Interviewer: A glutamate stands out at this site, set on a strand near a tyrosine and histidine-bearing loops. It belongs to our target, a cupin type-2 domain-containing protein from Legionella hackeliae.

The target sequence is MLLMNGKLNLATKEKLSHGVELCEIHLDENVPFRGSYFAVQPGCQTPLDAHQEKEIWIILKGTGILHCDNRIIPVNENDILYFKAHSTHQICNSGANNLLVCSIYW

The starting binder, a nanobody, is EVQLVESGGGLVQTGDSLRLSCAASGSIERLDSAAWFRQAPGKQRELVARVFSDGITEYADFAKVRFTISRDTAKQTVYLQMSSLRPEDTAVYYCAVRKRLKEYWGQGTQVTVSS

Backbone model:
């Protein structure tokens, strides 16, 4: 299916364990990257993740604590995070509101 | 959905070898990684080894020399070859696979190494 100009469609939200919701962005096979939105409830965290794809996270709303390899980094709204292939990454929501992240990976 | 079944555990003596197998239902070629974890009584679950979709491997320090993780995509199976087993390797061994923020676990297989 070819993409049309305009707003991209989103997949149905998927509730994961540990207070995380994930929503994939519908892209066609010719786009060289993939994308998703995920939300982390207050006091919750993503699983510790690692994969061959490089990844960018854009913090759309909220604050948190990033665990990246062996580093602990506070993150804020509008921060842009980059993860090399196979690096470990996990974000904890240290705030009072949902932490909303847009992910682009390739 | 991916379902995992581990096998190959058992009671062995110090110095023995064992090969653990993890059979996956569903398409394993689209997964980000497959891994083996272990949990000894009273301890936290810890990574033993991981293999990524591009074939890169990662090992815990205790496993680097004695254990080998491998994958047979045609059989949709992940293996852990363990050699020179020691009593401290006694644990339940779990197979896990990942796709994005989703993680799937097997039920575990017991490995007991007698002194």
């Amino acid at each position: 299916m070819l993409l049309m100009n305009g707003k991209l469609n989103l997949a149905t939200k998927e509730k994961l364990s540990h207070g995380v919701e994930l929503c994939e962005i519908h892209l066609d096979e010719n786009v060289p990257f993939r994308g998703s939105y995920f939300a982390v409830q207050p006091g919750c965290q993503t699983p510790l993740d690692a994969h061959q794809e490089k990844e960018i996270w854009i913090i759309l709303k909220g604050t948190g604590i990033l665990h990246c390899d062996n580093r602990i980094i506070p993150v804020n709204e509008n921060d842009i995070l980059y993860f090399k292939a196979h690096s470990t990454h996990q974000i904890c929501n240290s705030g009072a509101n949902n932490l909303l992240v847009c992910s682009i990976y390739w | 959905e991916v379902q995992l079944v581990e096998s190959g555990g058992g009671l062995v003596q110090t110095g023995d070898s064992l090969r653990l197998s993890c059979a996956a239902s569903g398409s394993i070629e689209r997964l980000d990684s497959a891994a083996w974890f272990r949990q000894a009584p009273g301890k936290q679950r810890e990574l033993v080894a991981r293999v990524f979709s591009d074939g890169i491997t990662e090992y815990a320090d205790f496993a680097k020399v004695r254990f080998t993780i491998s994958r047979d995509t045609a059989k949709q199976t992940v293996y852990l070859q363990m050699s020179s087993l020691r009593p401290e390797d006694t644990a339940v061994y779990y197979c896990a696979v990942r796709k994005r923020l989703k993680e799937y676990w097997g039920q575990g297989t017991q490995v007991t190494v007698s002194s």

How do they meet?

Designer: Every structure and outcome here is a prediction, with no binding measured. Numbering runs sequentially along each chain, without an antibody scheme. That glutamate is the target's E55, which forms a salt bridge with R100 in the binder's CDR3 loop. Next to R100, L101 rests against the target's F38 and T46, and K102 pairs with its E14. The binder's CDR2 lies along the target's A50 to Q52 and H86. Each trial modifies the best design so far, the parent sequence.

Interviewer: Does S53M, in CDR2, improve recognition of the target?

Designer: No, predicted recognition worsens. Serine donates or accepts a hydrogen bond with the target's Q52, whereas the methionine variant has no reliable placement. The longer side chain may not fit there.

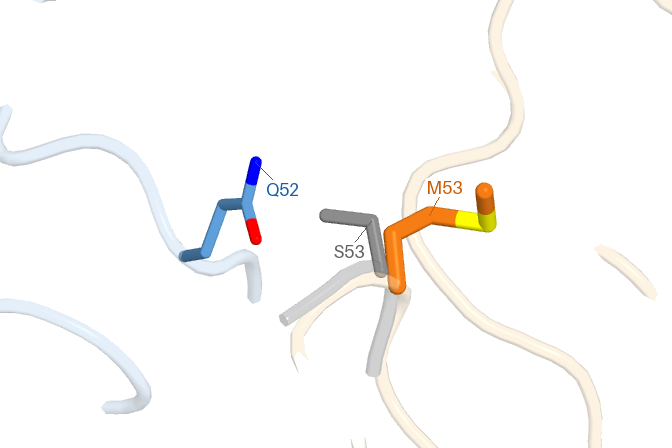
S53M beside the target's Q52, with the old side chain gray, the new one orange and target residues blue. In every panel, a dashed line is a polar contact in that particular model; only those that persist from model to model count as bonds in the text.

Interviewer: Is binding enhanced by L101I, in CDR3?

Designer: No, it is predicted to diminish. Leucine nestles against the target's F38 and T46, and with isoleucine the docking becomes uncertain. Both are hydrophobic and equal in size, so shape probably matters here.

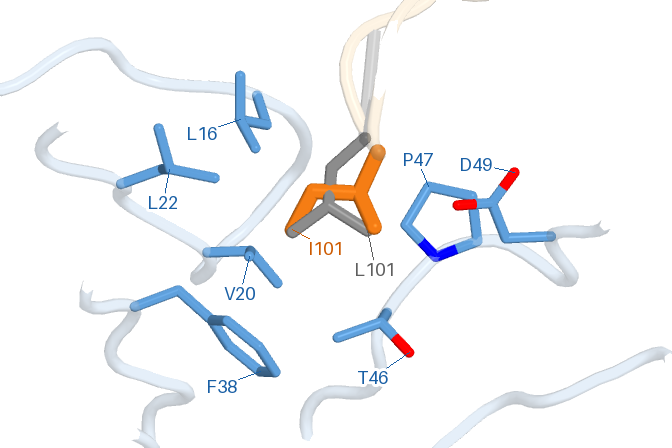
L101I among the target's L16, V20, L22, F38 and T46.

Interviewer: Is the effect of D32S+F52L+S53Y on affinity positive, negative or null?

Designer: Negative, as modelled. D32, in CDR1, sits near the target's acidic D49 and E53, so removing its charge could ease repulsion. But it also touches the target's H51, as does the F52 ring, and S53 bonds to the target's Q52. The variant finds no dependable pose, and no single substitution can be blamed.

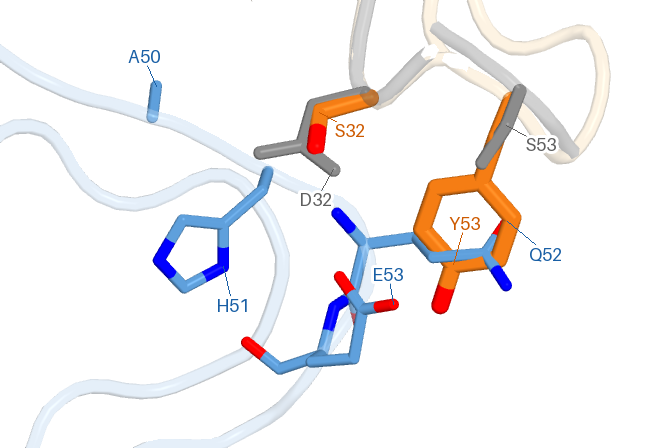
S53Y and D32S, laid onto the parent's pose near the target's A50, H51, Q52 and E53.

Interviewer: Does A34L, in CDR1, improve recognition?

Designer: No, predicted recognition is about the same. Neither alanine nor leucine keeps contact with the target, so the extra bulk apparently adds nothing. The parent sequence stays.

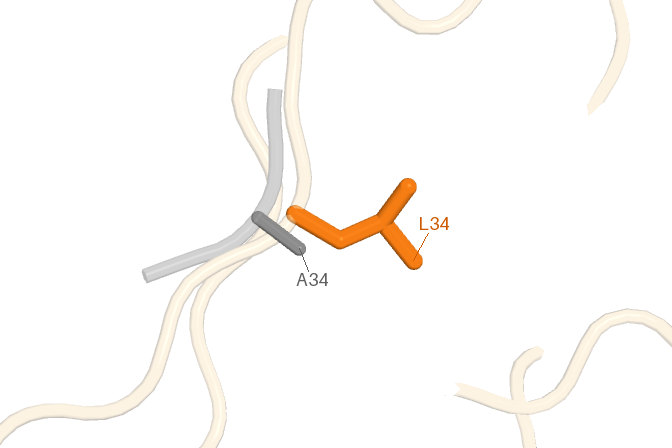
A34L, with no target residue close enough to draw.

Interviewer: Does I56R, in CDR2, enhance binding?

Designer: No, computed binding is essentially unaltered. Isoleucine leans on the target's H86, while arginine hydrogen-bonds to that residue's backbone. The binder's R30 gains a bond to the target's Q52 as S53 loses its own, and F52 leaves the target's H51 and H86. Gains and losses seem to cancel, and I56 stays.

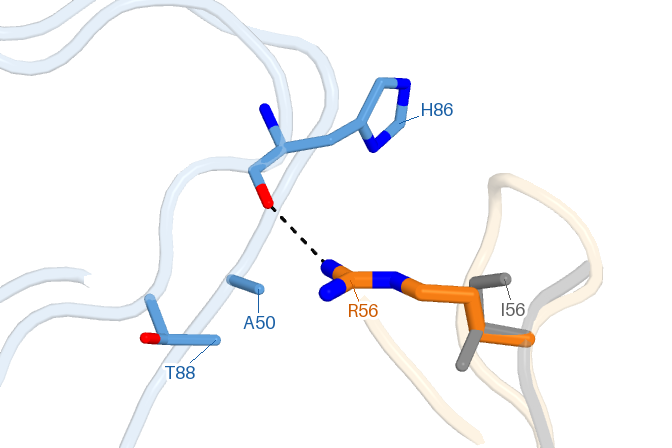
I56R near the target's A50, H86 and T88, with the old binder laid onto the new pose.

Interviewer: What is the effect of F52H+R100S+L101G on affinity?

Designer: The predicted effect is negative. Serine cannot reproduce R100's salt bridge to the target's E55, glycine has no side chain to set against its F38 and T46, and histidine makes the CDR2 ring more polar. No convincing complex emerges, and any of these changes could be responsible.

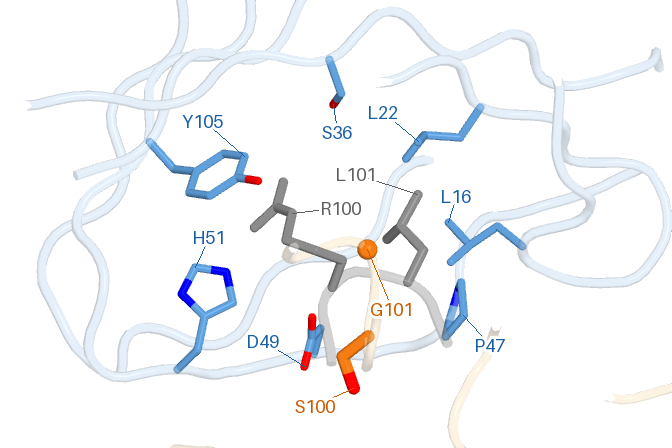
R100S and L101G near the target's L22, D49, H51 and Y105.

Interviewer: Does R98N, in CDR3, improve recognition?

Designer: Yes, predicted recognition improves. Arginine hydrogen-bonds to the backbone of the target's L48, while asparagine makes no lasting contact, and the binder's R100 also loses its bond to the target's S103. The contacts don't explain the gain. The R98N variant becomes the parent sequence.

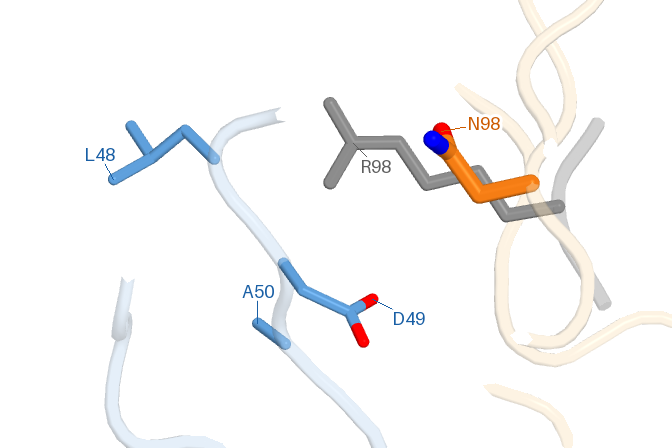
R98N beside the target's L48, D49 and A50.

Interviewer: Is binding enhanced by E103L, also in CDR3?

Designer: No, the prediction is much diminished binding. The glutamate only grazes the target's P47, yet with leucine the binder has no trustworthy placement. So light a contact doesn't account for that; perhaps the loop needs a polar residue here.

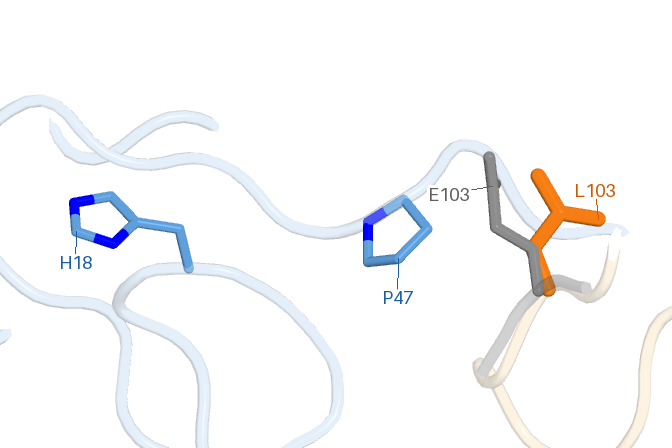
E103L near the target's H18 and P47.

Interviewer: Is the effect of R30S+D32G+S53I positive, negative or null?

Designer: Strongly negative, by prediction. In CDR1, R30 has no consistent target contact and D32 lies against the target's H51, while S53 bonds to its Q52. The variant's pose is unresolved. Glycine might loosen CDR1 or isoleucine might crowd CDR2, but the effects can't be separated.

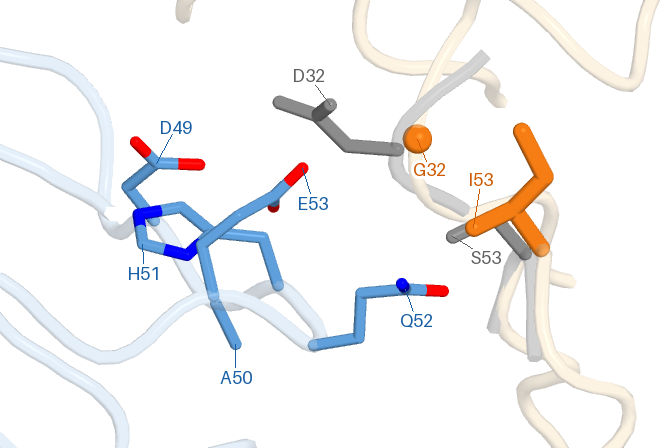
D32G and S53I, laid onto the parent's pose along the target's D49 to E53.

Interviewer: Does R100Y improve recognition?

Designer: No, modelled recognition worsens sharply. In this parent sequence, R100 forms salt bridges with the target's E24 and E55, and both touches and hydrogen-bonds to its Y105. With tyrosine, no credible pose remains. This acidic pocket probably needs the long, positively charged side chain.

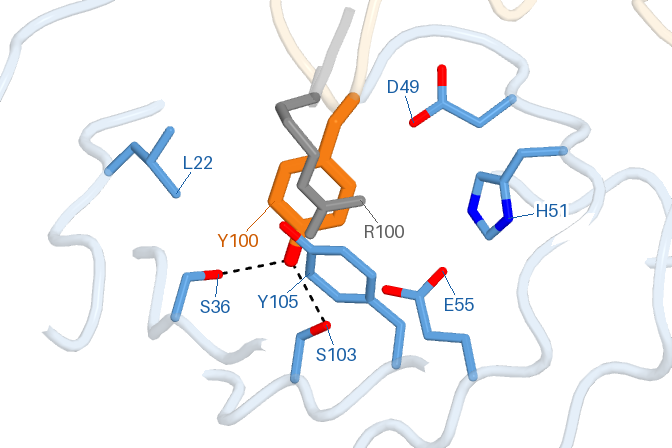
R100Y among the target's H51, E55, S103 and Y105.

Interviewer: Is binding enhanced by F52N?

Designer: No, it is expected to fall steeply. The phenylalanine covers the target's A50, H51 and H86, and the asparagine variant cannot be placed with confidence. A small polar amide is presumably a poor replacement for that broad nonpolar face.

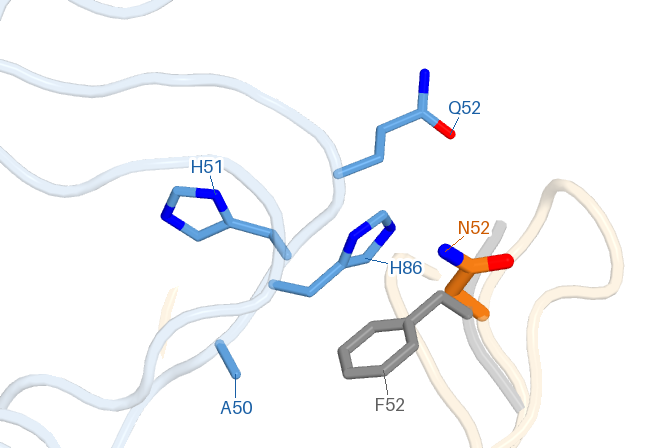
F52N, laid onto the parent's pose beside the target's A50, H51 and H86.

Interviewer: What effect does F52V+S53R+D54S have on affinity?

Designer: A large negative one, as computed. This rewrites the CDR2 stretch where F52 supplies its ring, S53 bonds to the target's Q52, and D54 bonds to its Q52 and H86. The docking is left undetermined. Losing the ring would fit the F52N result, though the other substitutions may contribute.

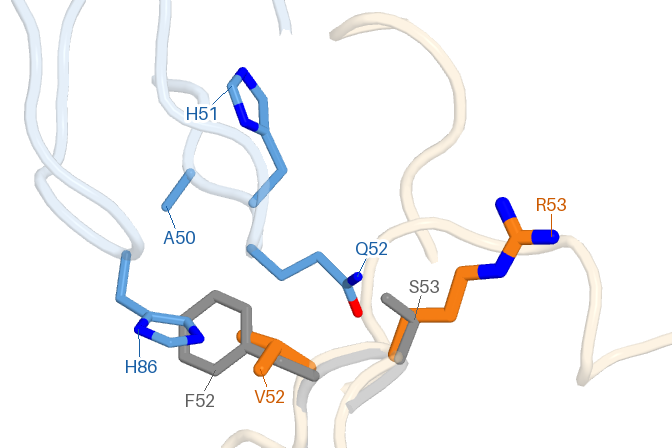
F52V and S53R, laid onto the parent's pose near the target's A50, H51, Q52 and H86.

Interviewer: Does D54Y+I56Y+L101V improve recognition?

Designer: Yes, predicted recognition improves greatly. The pose shifts, and Y54 gives up aspartate's contacts with the target's Q52 to lie against its A50 and H86, hydrogen-bonding to the H86 backbone. Y56 has no regular contact, where isoleucine touched H86. V101 keeps the target's F38 and T46, adds its V20 and L22, and bonds through the backbone to its H18.

Elsewhere, the binder's D32, R50 and N98 settle against the target's D49, L48 and P47 respectively, while F52 leaves both histidines. The smaller valine may let CDR3 sit deeper, but this trial cannot divide the credit. All three substitutions enter the parent sequence.

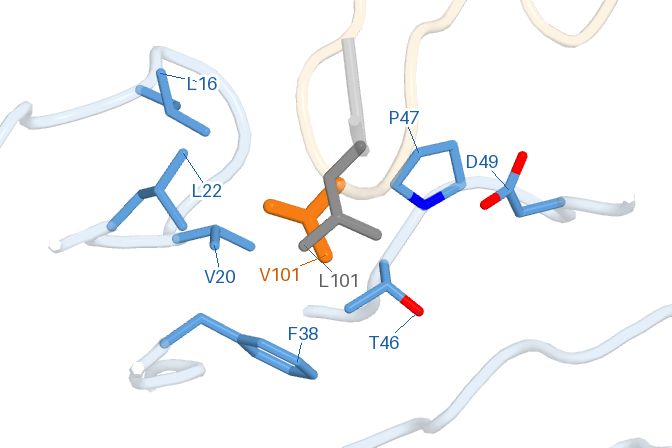
L101V among the target's V20, L22, F38 and T46.

Interviewer: Is binding enhanced by the reversion Y54D?

Designer: No, predicted binding is greatly diminished. Aspartate returns to its bonds with the target's Q52 and H86, the pose shifts again, and the new packing by the binder's D32, R50 and N98 disappears. Since Y56 and V101 remain, this isolates Y54 as important in this background, probably because its ring supports the newer pose.

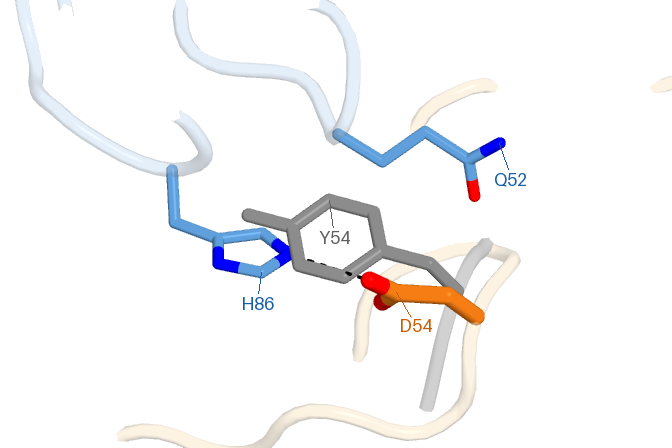
Y54D beside the target's Q52 and H86, with the old binder laid onto the new pose.

Interviewer: Is the effect of R100V positive, negative or null?

Designer: Markedly negative in the prediction. R100 now hydrogen-bonds to the target's H51, lies against its H51 and Y105, and retains the salt bridge to E55. Valine yields no settled complex, presumably because it has neither the reach nor the charge.

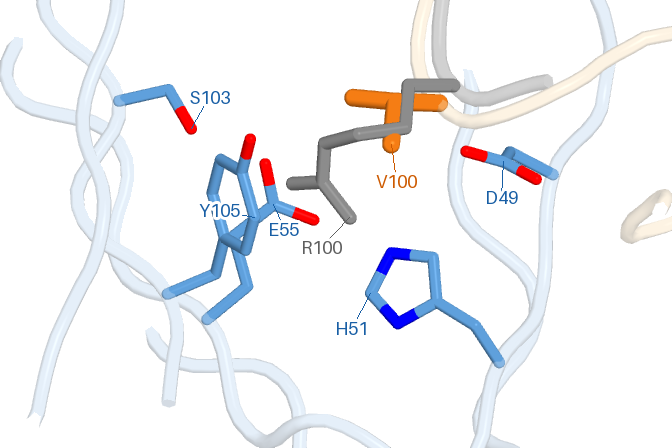
R100V near the target's H51, E55 and Y105.

Interviewer: Does R50M+Y54F+N98L improve recognition?

Designer: No, computed recognition is far worse. R50, in CDR2, rests on the target's L48, Y54 bonds to the backbone of its H86, and N98 now touches its P47 and bonds to its D49. None of the replacements can match the old side chain's hydrogen bonding, and no reliable pose results. The lost polarity may matter, but we can't single out the tyrosine hydroxyl.

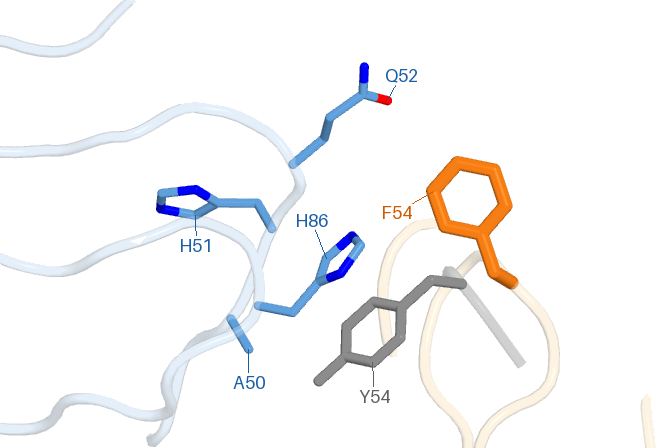
Y54F, laid onto the parent's pose near the target's A50, H51, Q52 and H86.

Interviewer: Is binding enhanced by S33L, in CDR1?

Designer: No, modelled binding drops substantially. Serine just brushes the target's L48, while leucine presses against its L48 and D49. The binder's R30 also gains a salt bridge to the target's E53, and S53 a bond to its H86. However, D32 leaves the target's D49 and approaches the like-charged E53, and Y54 comes off the target's A50. The added bulk seems to displace more useful contacts.

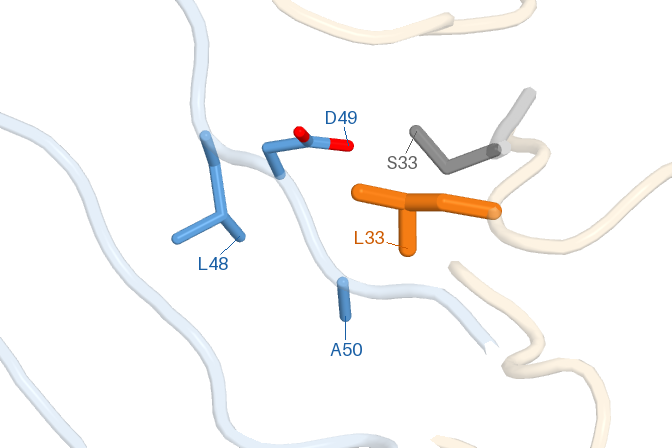
S33L beside the target's L48, D49 and A50.

Interviewer: What is the effect of Y54T+R100K+E103N on affinity?

Designer: Heavily negative, as predicted. T54 still touches the target's H86 but loses the backbone bond and the contact with A50. K100 stays against the target's H51 and Y105, but lacks the bond to H51 and pairs with E53 instead of E55. N103 adds the target's H18 to its contact with P47. Keeping a positive charge at position 100 is not enough in this combination, though no substitution is isolated.

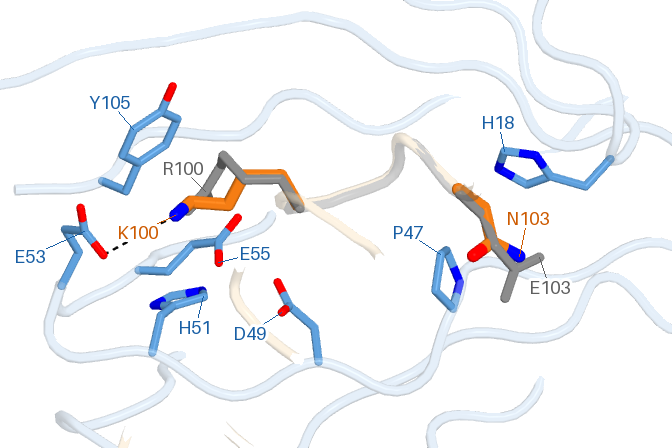
R100K and E103N near the target's H18, P47, H51, E53, E55 and Y105.

Interviewer: Which design comes out best overall?

Designer: The one carrying D54Y+I56Y+R98N+L101V. It is predicted to bind far better than the starting nanobody, with moderate confidence in the modelled interface.

Its sequence is EVQLVESGGGLVQTGDSLRLSCAASGSIERLDSAAWFRQAPGKQRELVARVFSYGYTEYADFAKVRFTISRDTAKQTVYLQMSSLRPEDTAVYYCAVNKRVKEYWGQGTQVTVSS

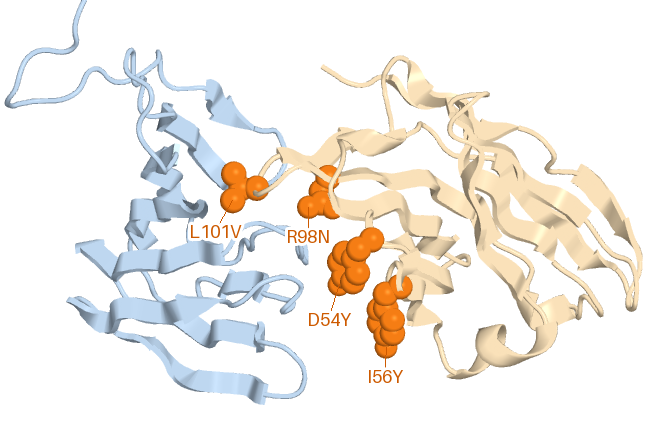
The final complex, with the target pale blue, the binder pale orange and side chains that differ from the start as orange spheres.

Interviewer: So what does this target want from a binder?

Designer: The predictions favor arginine at binder position 100, reaching the target's E55 between H51 and Y105, and tyrosine at 54, against its A50 and H86. Both are supported by single substitutions. They also favor a compact hydrophobic residue at 101, facing the target's V20, L22, F38 and T46, although valine's own contribution is never isolated. Asparagine is preferred over arginine at 98, and phenylalanine at 52 is worth keeping, on evidence from the earlier pose. K102 pairs with the target's E14 but is untested.

The predictions argue against uncharged replacements at 100, bulk at 33 or 53, isoleucine at 101 and leucine at 103. Positions 34 and 56 appear more tolerant. An added contact is no guarantee of better predicted binding, particularly if it moves Y54 off the target's A50.